Target, a VRR-NUC domain protein from Siphoviridae sp. ctXZQ9: MESKNTTCENSIEKRLVTEVERVGGWCLKLPAIHNAGLPDRLCLFPGGEVVFVELKAFGKKPRKIQTLMHQKLKAMGFRVEVIDTTMGCKMLALEYDRK

Starting nanobody (VHH): EVQLVESGGGLVRAGGSLRLSCAASLRTSDLIIRRAGWFRQDPGKEREFVAAIRWDDGITSYPDSVKGRFTISKDNARNAVYLQMNNLKPEDTAVYYCAVNVIRSSTGISYYYWGQGTQVTVSS

In silico complex, binder last:
Amino acid sequence: MESKNTTCENSIEKRLVTEVERVGGWCLKLPAIHNAGLPDRLCLFPGGEVVFVELKAFGKKPRKIQTLMHQKLKAMGFRVEVIDTTMGCKMLALEYDRK
Amino acid sequence: EVQLVESGGGLVRAGGSLRLSCAASLRTSDLIIRRAGWFRQDPGKEREFVAAIRWDDGITSYPDSVKGRFTISKDNARNAVYLQMNNLKPEDTAVYYCAVNVIRSSTGISYYYWGQGTQVTVSS
């Protein structure tokens, strides 16, 4: 039986995919194997913009291994977002909506 | 952690101008604004992107529907965001929301925050 938190996270992830595609982007699932702490999704937007996205159930924070990986990615110059609401998914994608 | 207060909304005739203001209050000194923006919402519809500005370099973006009529700006010292709206049309009638994307410098984790909104009504 899936936990309540896992189900909420899956719902938010589905919303992210839908919103990124609506603005012409591509929301890729990143592999978990051999990449501990890597964000769930890599969002590619028209214009060459790239955003790493970690999805959480509402109110949940990244685990410590995820936080360390996020810090590494940010230090390399990449944008990393933690999103725990469907509205957050929409707002991120809308930032890249050129229409 | 962050409070956003919008002001400057109101009633204006088509062709007129309004300037919206958004004041951000950051609860702790380790919160840093990375991006700010404006969104709007008609009753019964989803929120629509209106303008965004990157805090560090000031690069702006707009959808085609407002490009050339709306200008976003910021004041780093006041943690304030502004939206100058010119040549307003009835279609611009909406509740306007300020939003910021902030980062906690101690952890590198970033979040979105939204204000309560300010009403803009454009009459014929």

The site combined a target strand (V80 to D84), a helical stretch (M87 to Y96) and a loop (F58 to P62), with R79 just before the strand. Numbering is sequential along each chain, so it differs from standard antibody schemes. All structures and binding outcomes here came from computation, not experiment.

At the start, the binder's framework residues F39, F49 and W114 lay against the target helix, among M87, M91, L94 and E95. R35 in CDR1 formed a salt bridge with target E95, despite sitting near the like-charged R79. CDR3 contributed I109, S110 and Y112. Each step was compared with the template, meaning the best design up to that point.

The first step was T107N, at a CDR3 threonine with no consistent target contact. It was disfavored by the calculation. The variant could not be placed confidently on the target, and the contacts do not explain why. The starting design remained the template.

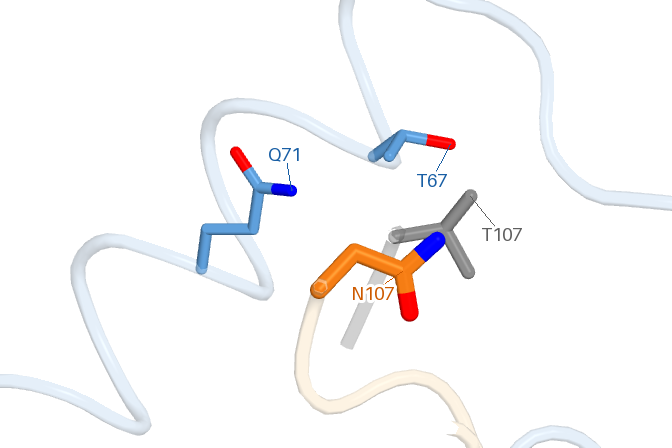
T107N near target T67 and Q71, with the old side chain in gray, the new one in orange and target residues in blue. Dashes in these pictures mark polar contacts in a single prediction; the text goes by what most predictions agree on, which may be fewer bonds.

Next came S61T with Y112S. The binder's S61, in CDR2, only grazed target E95 and R98, while Y112 hydrogen-bonded to R79 and E95 and rested on M91 and L92. The pair was predicted to be severely damaging and was dropped. No reliable pose emerged. Losing a ring that served both polar and hydrophobic partners is the likelier cause, although the mutations were not separated.

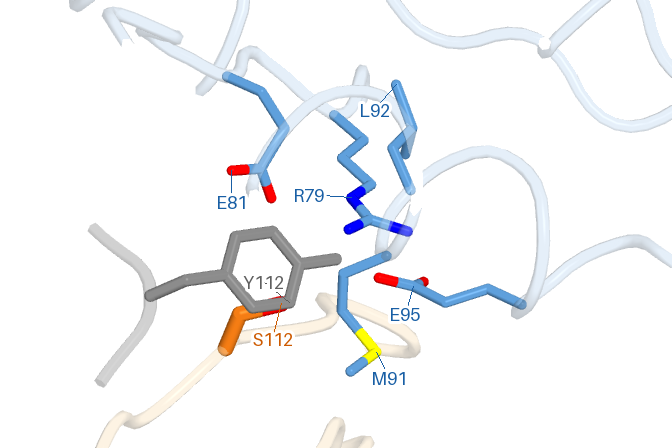
Y112S with target R79, E81, M91, L92 and E95.

Y111R replaced a CDR3 tyrosine that had no stable contact with the target. This variant outperformed the start in silico and became the template. R111 lay against target F58 and formed a salt bridge with D84, while the binder's I109 lost contact with P62. Arginine probably suits this spot because it can lie along an aromatic ring and still present its charge to a carboxylate.

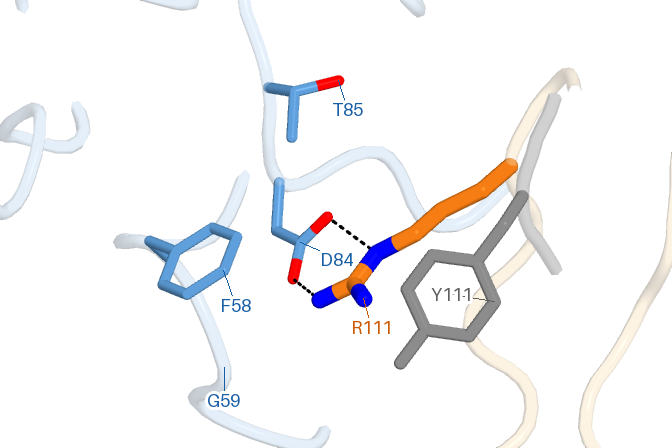
Y111R with target F58, G59, D84 and T85, the old binder superimposed on the new pose.

N101K put a lysine in CDR3 where the asparagine had only brushed target R79 and E81. The calculation strongly disfavored it, and the template stayed. The model gave no trustworthy pose. A positive charge beside R79 may have been awkward, but that is only a guess.

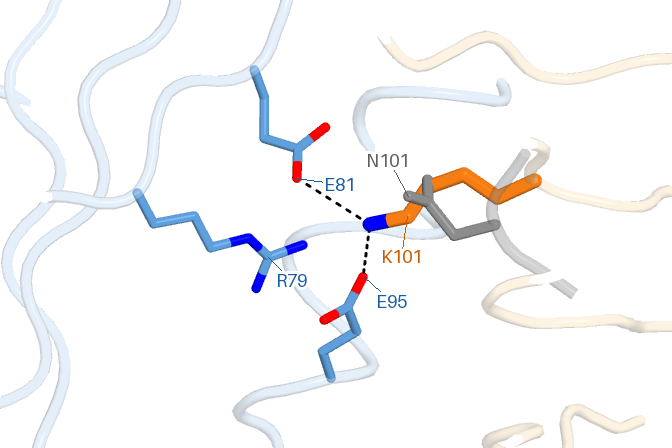
N101K with target R79, E81 and E95.

The following step combined N101L and S110I. N101 had little contact, whereas S110 hydrogen-bonded to target E81 and paired backbone to backbone with V82. The variant underperformed badly in silico and was set aside. Its placement was uncertain. Both mutations put hydrocarbon beside the charged E81, and isoleucine cannot replace the serine's hydroxyl, so either could have contributed.

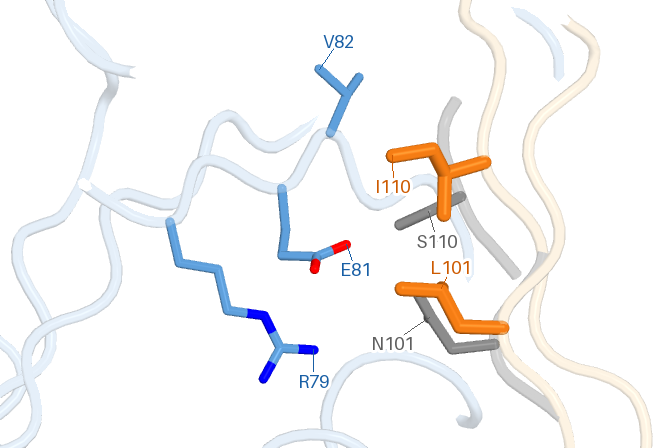
S110I and N101L with target R79, E81 and V82, the variant superimposed on the earlier design's pose.

T107Y returned to position 107, where the threonine now leaned on target K61. It was predicted to be damaging and was not kept. The tyrosine also contacted K61, but the binder shifted on the target. The ring apparently disturbed the fit without finding a new partner.

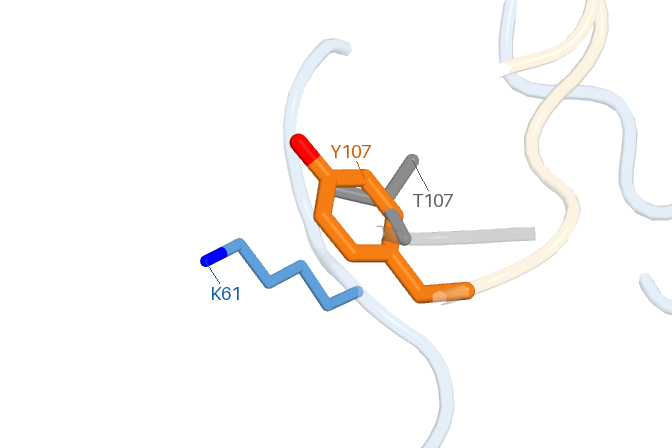
T107Y with target K61.

A52L was then tried together with N101K. A52, in CDR2, had just reached target E95, and N101 still made only glancing contact with R79 and E81. The combination was predicted to be tolerated, about level with the template, which was retained. L52 lay against E95, and K101 formed salt bridges with E81 and E95 while sitting close to R79. The binder's R35 lost its packing on R79, and F49 its packing on E95, so gains and losses may have cancelled. Lysine had fared far worse alone, which shows how much its predicted effect depended on context.

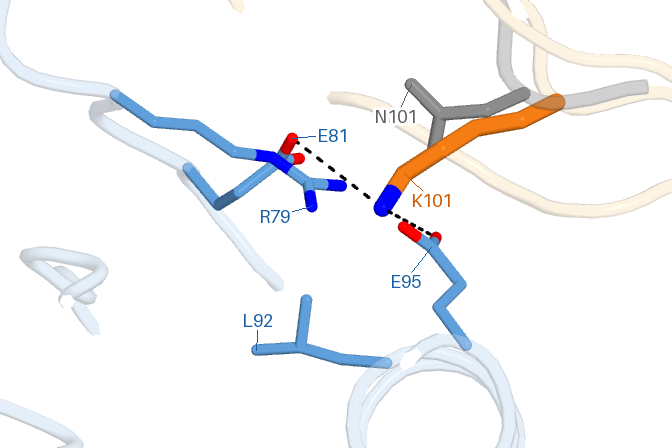
N101K with target R79, E81, L92 and E95.

N101H offered a different polar side chain at that same lightly engaged position. The calculation disfavored it, so asparagine stayed. Histidine hydrogen-bonded to target E81, but the binder's F49 came away from E95. The new bond may not have paid for fitting a ring there.

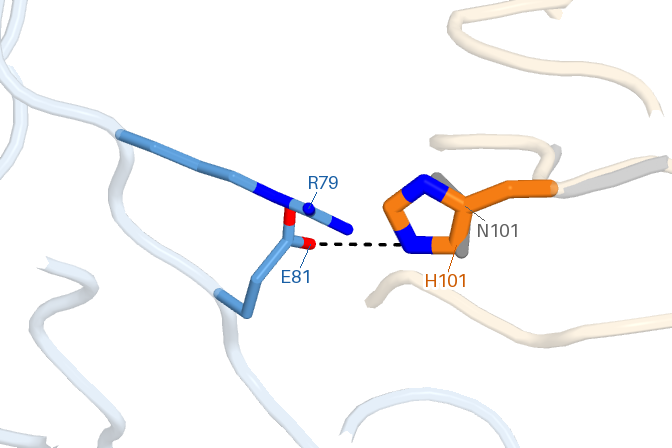
N101H with target R79 and E81.

A52R and G108T came together, replacing the alanine that grazed target E95 and a CDR3 glycine that grazed V82. The pair was predicted to be advantageous and became the template. R52 formed a salt bridge with E95 despite the nearby R79, and the binder's R35 gained one with E81. T108 only skimmed P62 and V82. The contacts point toward the arginine, though this step could not divide the credit.

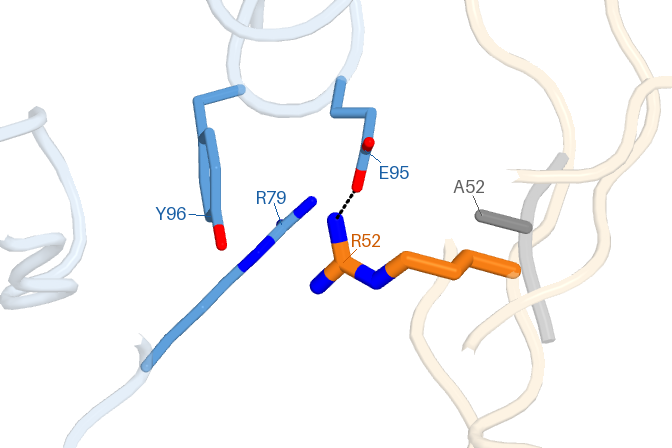
A52R with target R79, E95 and Y96.

R52Y exchanged that arginine, and its salt bridge to target E95, for an aromatic ring. It underperformed in silico, and R52 was kept. The tyrosine hardly reached E95, the binder's F49 lost contact with the same residue, and Y112 lost its hydrogen bond to R79. This suggests that arginine both paired with E95 and helped seat its neighbors.

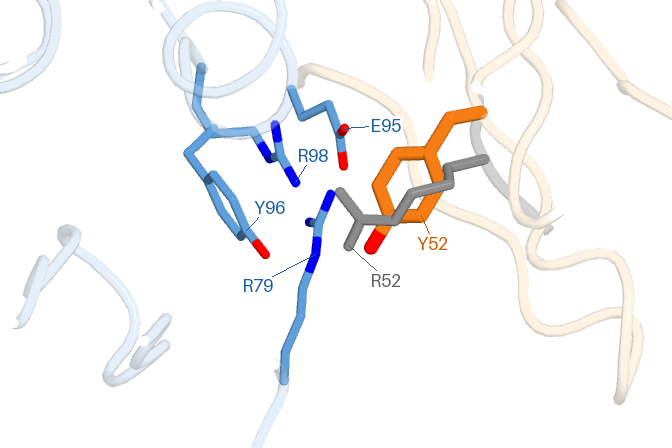
R52Y with target R79, E95, Y96 and R98.

R111Y restored the original tyrosine in place of the arginine that contacted target F58 and D84. The reversion was strongly disfavored by the calculation and was discarded. Y111 made only marginal contact with D84. The binder also lost the salt bridge from R35 to E81 and the packing of I109 on G59. Arginine had now beaten tyrosine in both backgrounds, consistent with an anchoring role.

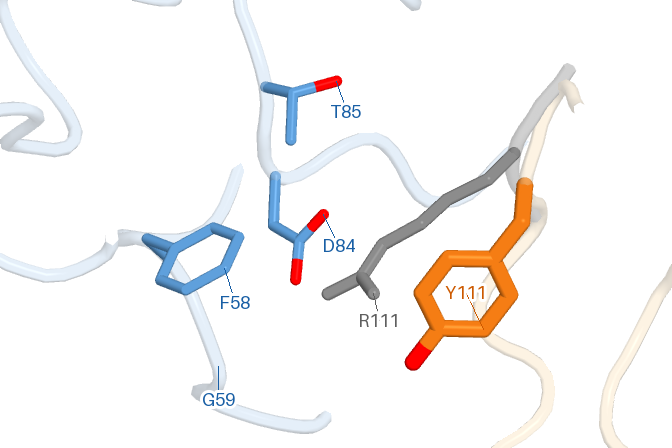
R111Y with target F58, G59, D84 and T85.

S110F placed a large hydrophobic ring where serine bonded to target E81 and to the V82 backbone. It was predicted to be highly damaging, leaving the template unchanged. F110 kept the backbone bond and packed against E81, I83, G88, M91 and L92, but the pose moved. On the binder, R35 traded E81 for E95 and stopped packing on R79, R34 came near the like-charged R79, and F49 left E95. The extra packing seems to have been a poor exchange for the hydroxyl bond and the earlier alignment.

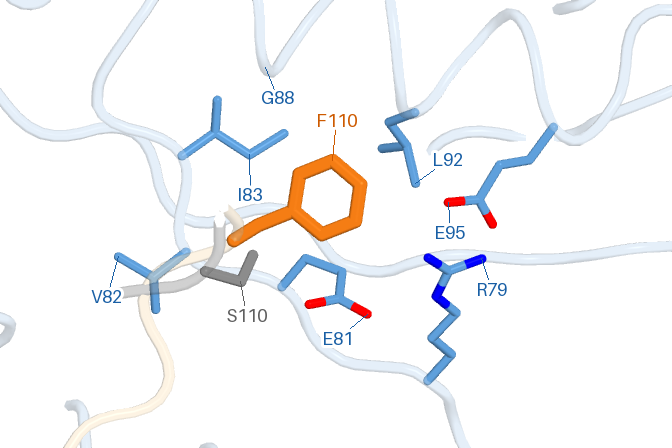
S110F with target R79, E81, V82, I83, G88, L92 and E95.

R52A and I109V shortened the arginine paired with target E95 and the isoleucine resting on G59 and D84. Together they underperformed in silico, and neither was carried forward. A52 had no lasting contact, and V109 lay against K61 and V82 instead. The binder's R35 switched from E81 to E95, and F49 gained contact with L94. R35 may have been filling in for the missing arginine at the expense of E81, but the valine's share is unknown.

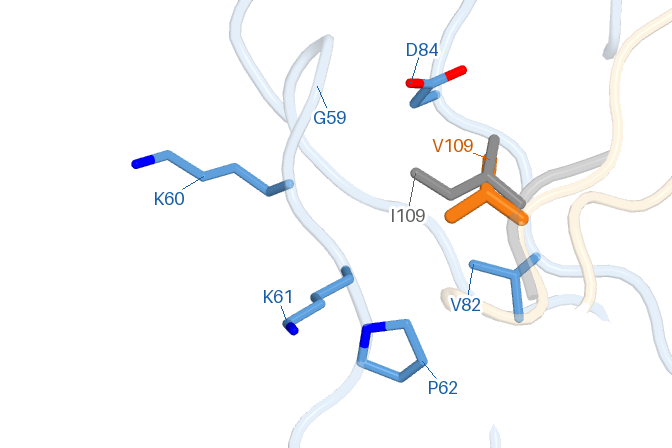
I109V with target G59, K60, K61, P62, V82 and D84.

Another step paired R52Y with S106W, changing the partner of target E95 and a CDR3 serine that skimmed K61. The calculation disfavored this heavily, and the template held. No dependable pose was found. R52Y alone had cost less, so the bulky tryptophan probably added to the harm.

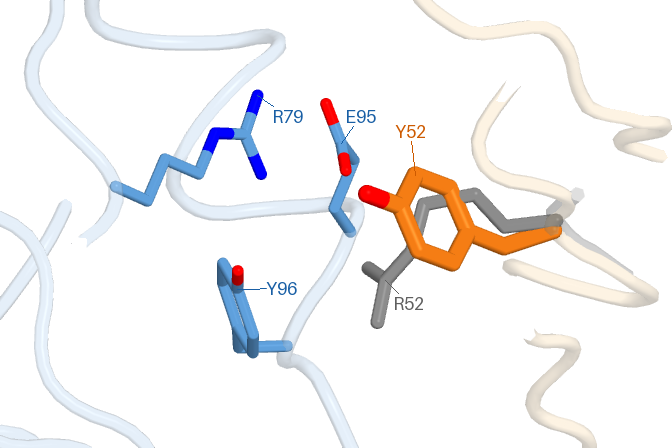
R52Y with target R79, E95 and Y96, the variant superimposed on the earlier design's pose.

S110T added a methyl group to the serine that bonded to target E81 and V82. It was favored by the calculation and became the template. T110 kept those bonds and added a side-chain hydrogen bond to the V82 backbone. The binder's N101 now bonded to E81, while R35 lost its salt bridge there. Threonine retains the hydroxyl that isoleucine and phenylalanine lack, and its branched shape suits an extended backbone, which plausibly steadied the pairing with the target strand.

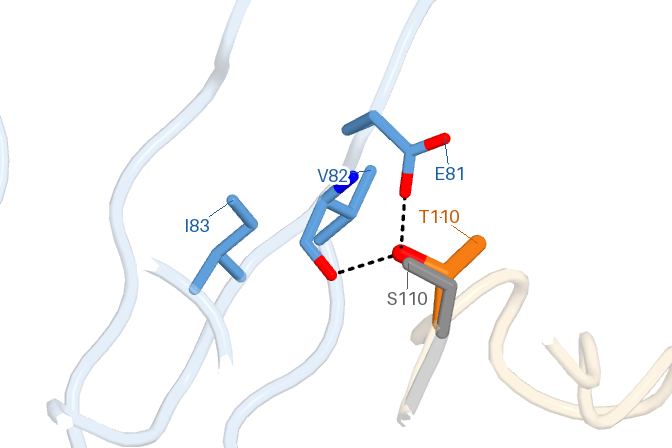
S110T with target E81, V82 and I83.

Y112R replaced the tyrosine that hydrogen-bonded to target R79 and E95 and packed against M91, L92 and E95. The mutation was predicted to be very damaging and was rejected. The complex could not be modelled with confidence. Arginine might have paired with E95, but it would also bring positive charge toward R79 and probably cover the hydrophobic patch less well.

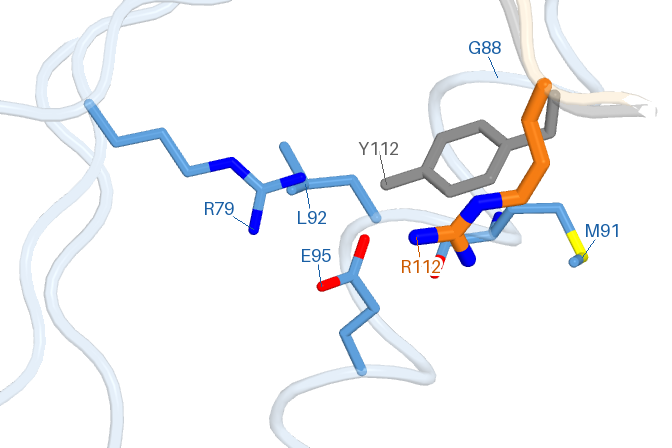
Y112R with target R79, G88, M91, L92 and E95.

T108Y enlarged a CDR3 residue that had only light contact with target P62 and V82. It performed about the same in silico, so the template kept its threonine. The tyrosine settled against P62 and T67, and the binder's T110 gained packing on E81. There was evidently room for a large side chain, though filling it brought no clear predicted gain.

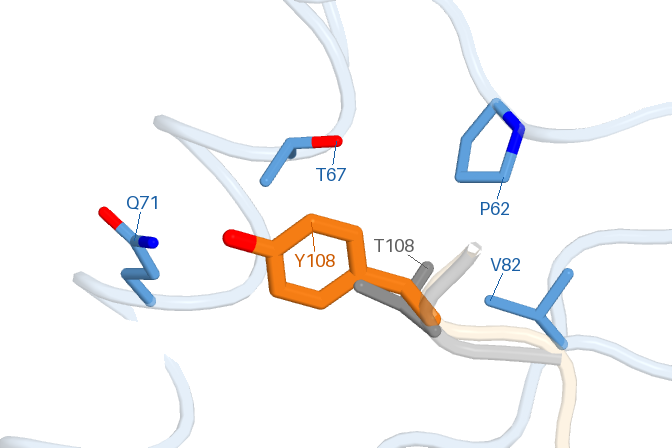
T108Y with target P62, T67, Q71 and V82.

R104D and T108M changed a CDR3 arginine with no regular target contact and the same threonine beside P62 and V82. This pair was predicted to be advantageous and became the template. D104 stayed clear of the target, M108 packed against P62 and T67, and the binder's T110 again packed on E81. Tyrosine had reached the same partners without benefit, so the contacts alone do not explain the gain. Flexible methionine may fit better, or the charge reversal may have helped CDR3 indirectly, and neither mutation was tested alone.

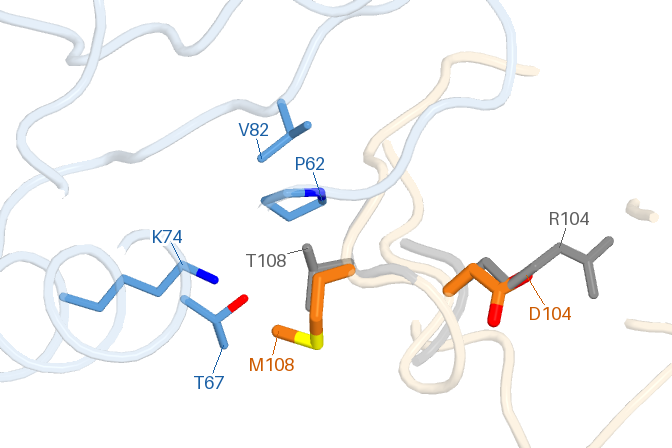
T108M and R104D with target P62, T67, K74 and V82.

That design was the best overall. It carried A52R, R104D, G108M, S110T and Y111R, and it far outperformed the start in silico, with a confidently predicted interface.

Final nanobody: EVQLVESGGGLVRAGGSLRLSCAASLRTSDLIIRRAGWFRQDPGKEREFVARIRWDDGITSYPDSVKGRFTISKDNARNAVYLQMNNLKPEDTAVYYCAVNVIDSSTMITRYYWGQGTQVTVSS

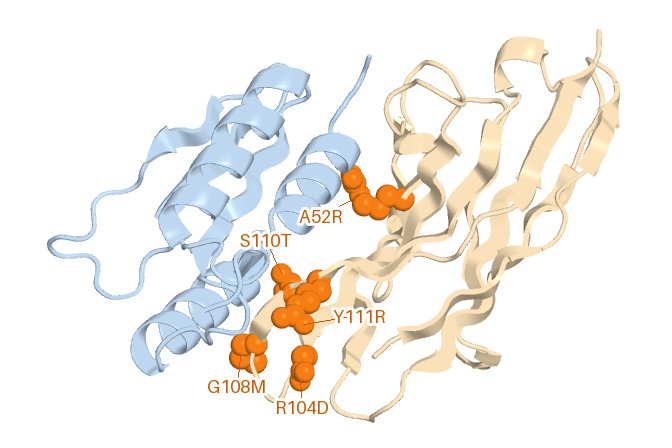
The final complex, with the target in pale blue, the binder in pale orange and the side chains that differ from the start as orange spheres.

For this target, the predictions favor a binder built around CDR3 positions 110 to 112. Position 110 should have a small hydroxyl side chain, preferably threonine, to engage target E81 and the V82 backbone. Position 111 favors arginine against F58 and D84. Position 112 favors tyrosine, with its ring on M91 and L92 and its hydroxyl toward R79 and E95. In CDR2, arginine at 52 is the preferred partner for E95, and asparagine at CDR3 position 101 supplies a compact polar contact to E81.

Around that core, the best model used the binder's T107, M108 and I109 to cover target G59, K61, P62 and T67. Framework F39, F49 and W114 covered the helix, while framework E46 and E48 formed salt bridges with target K90 and K99, although none of these framework residues was varied.

The calculations argue against hydrophobic replacements at 110, tyrosine at 52 or 111, giving up Y112, and casual changes at 101 or 107. They also suggest caution with extra bulk, because a side chain that touched more of the target could still lower predicted binding when the surrounding polar contacts were disturbed.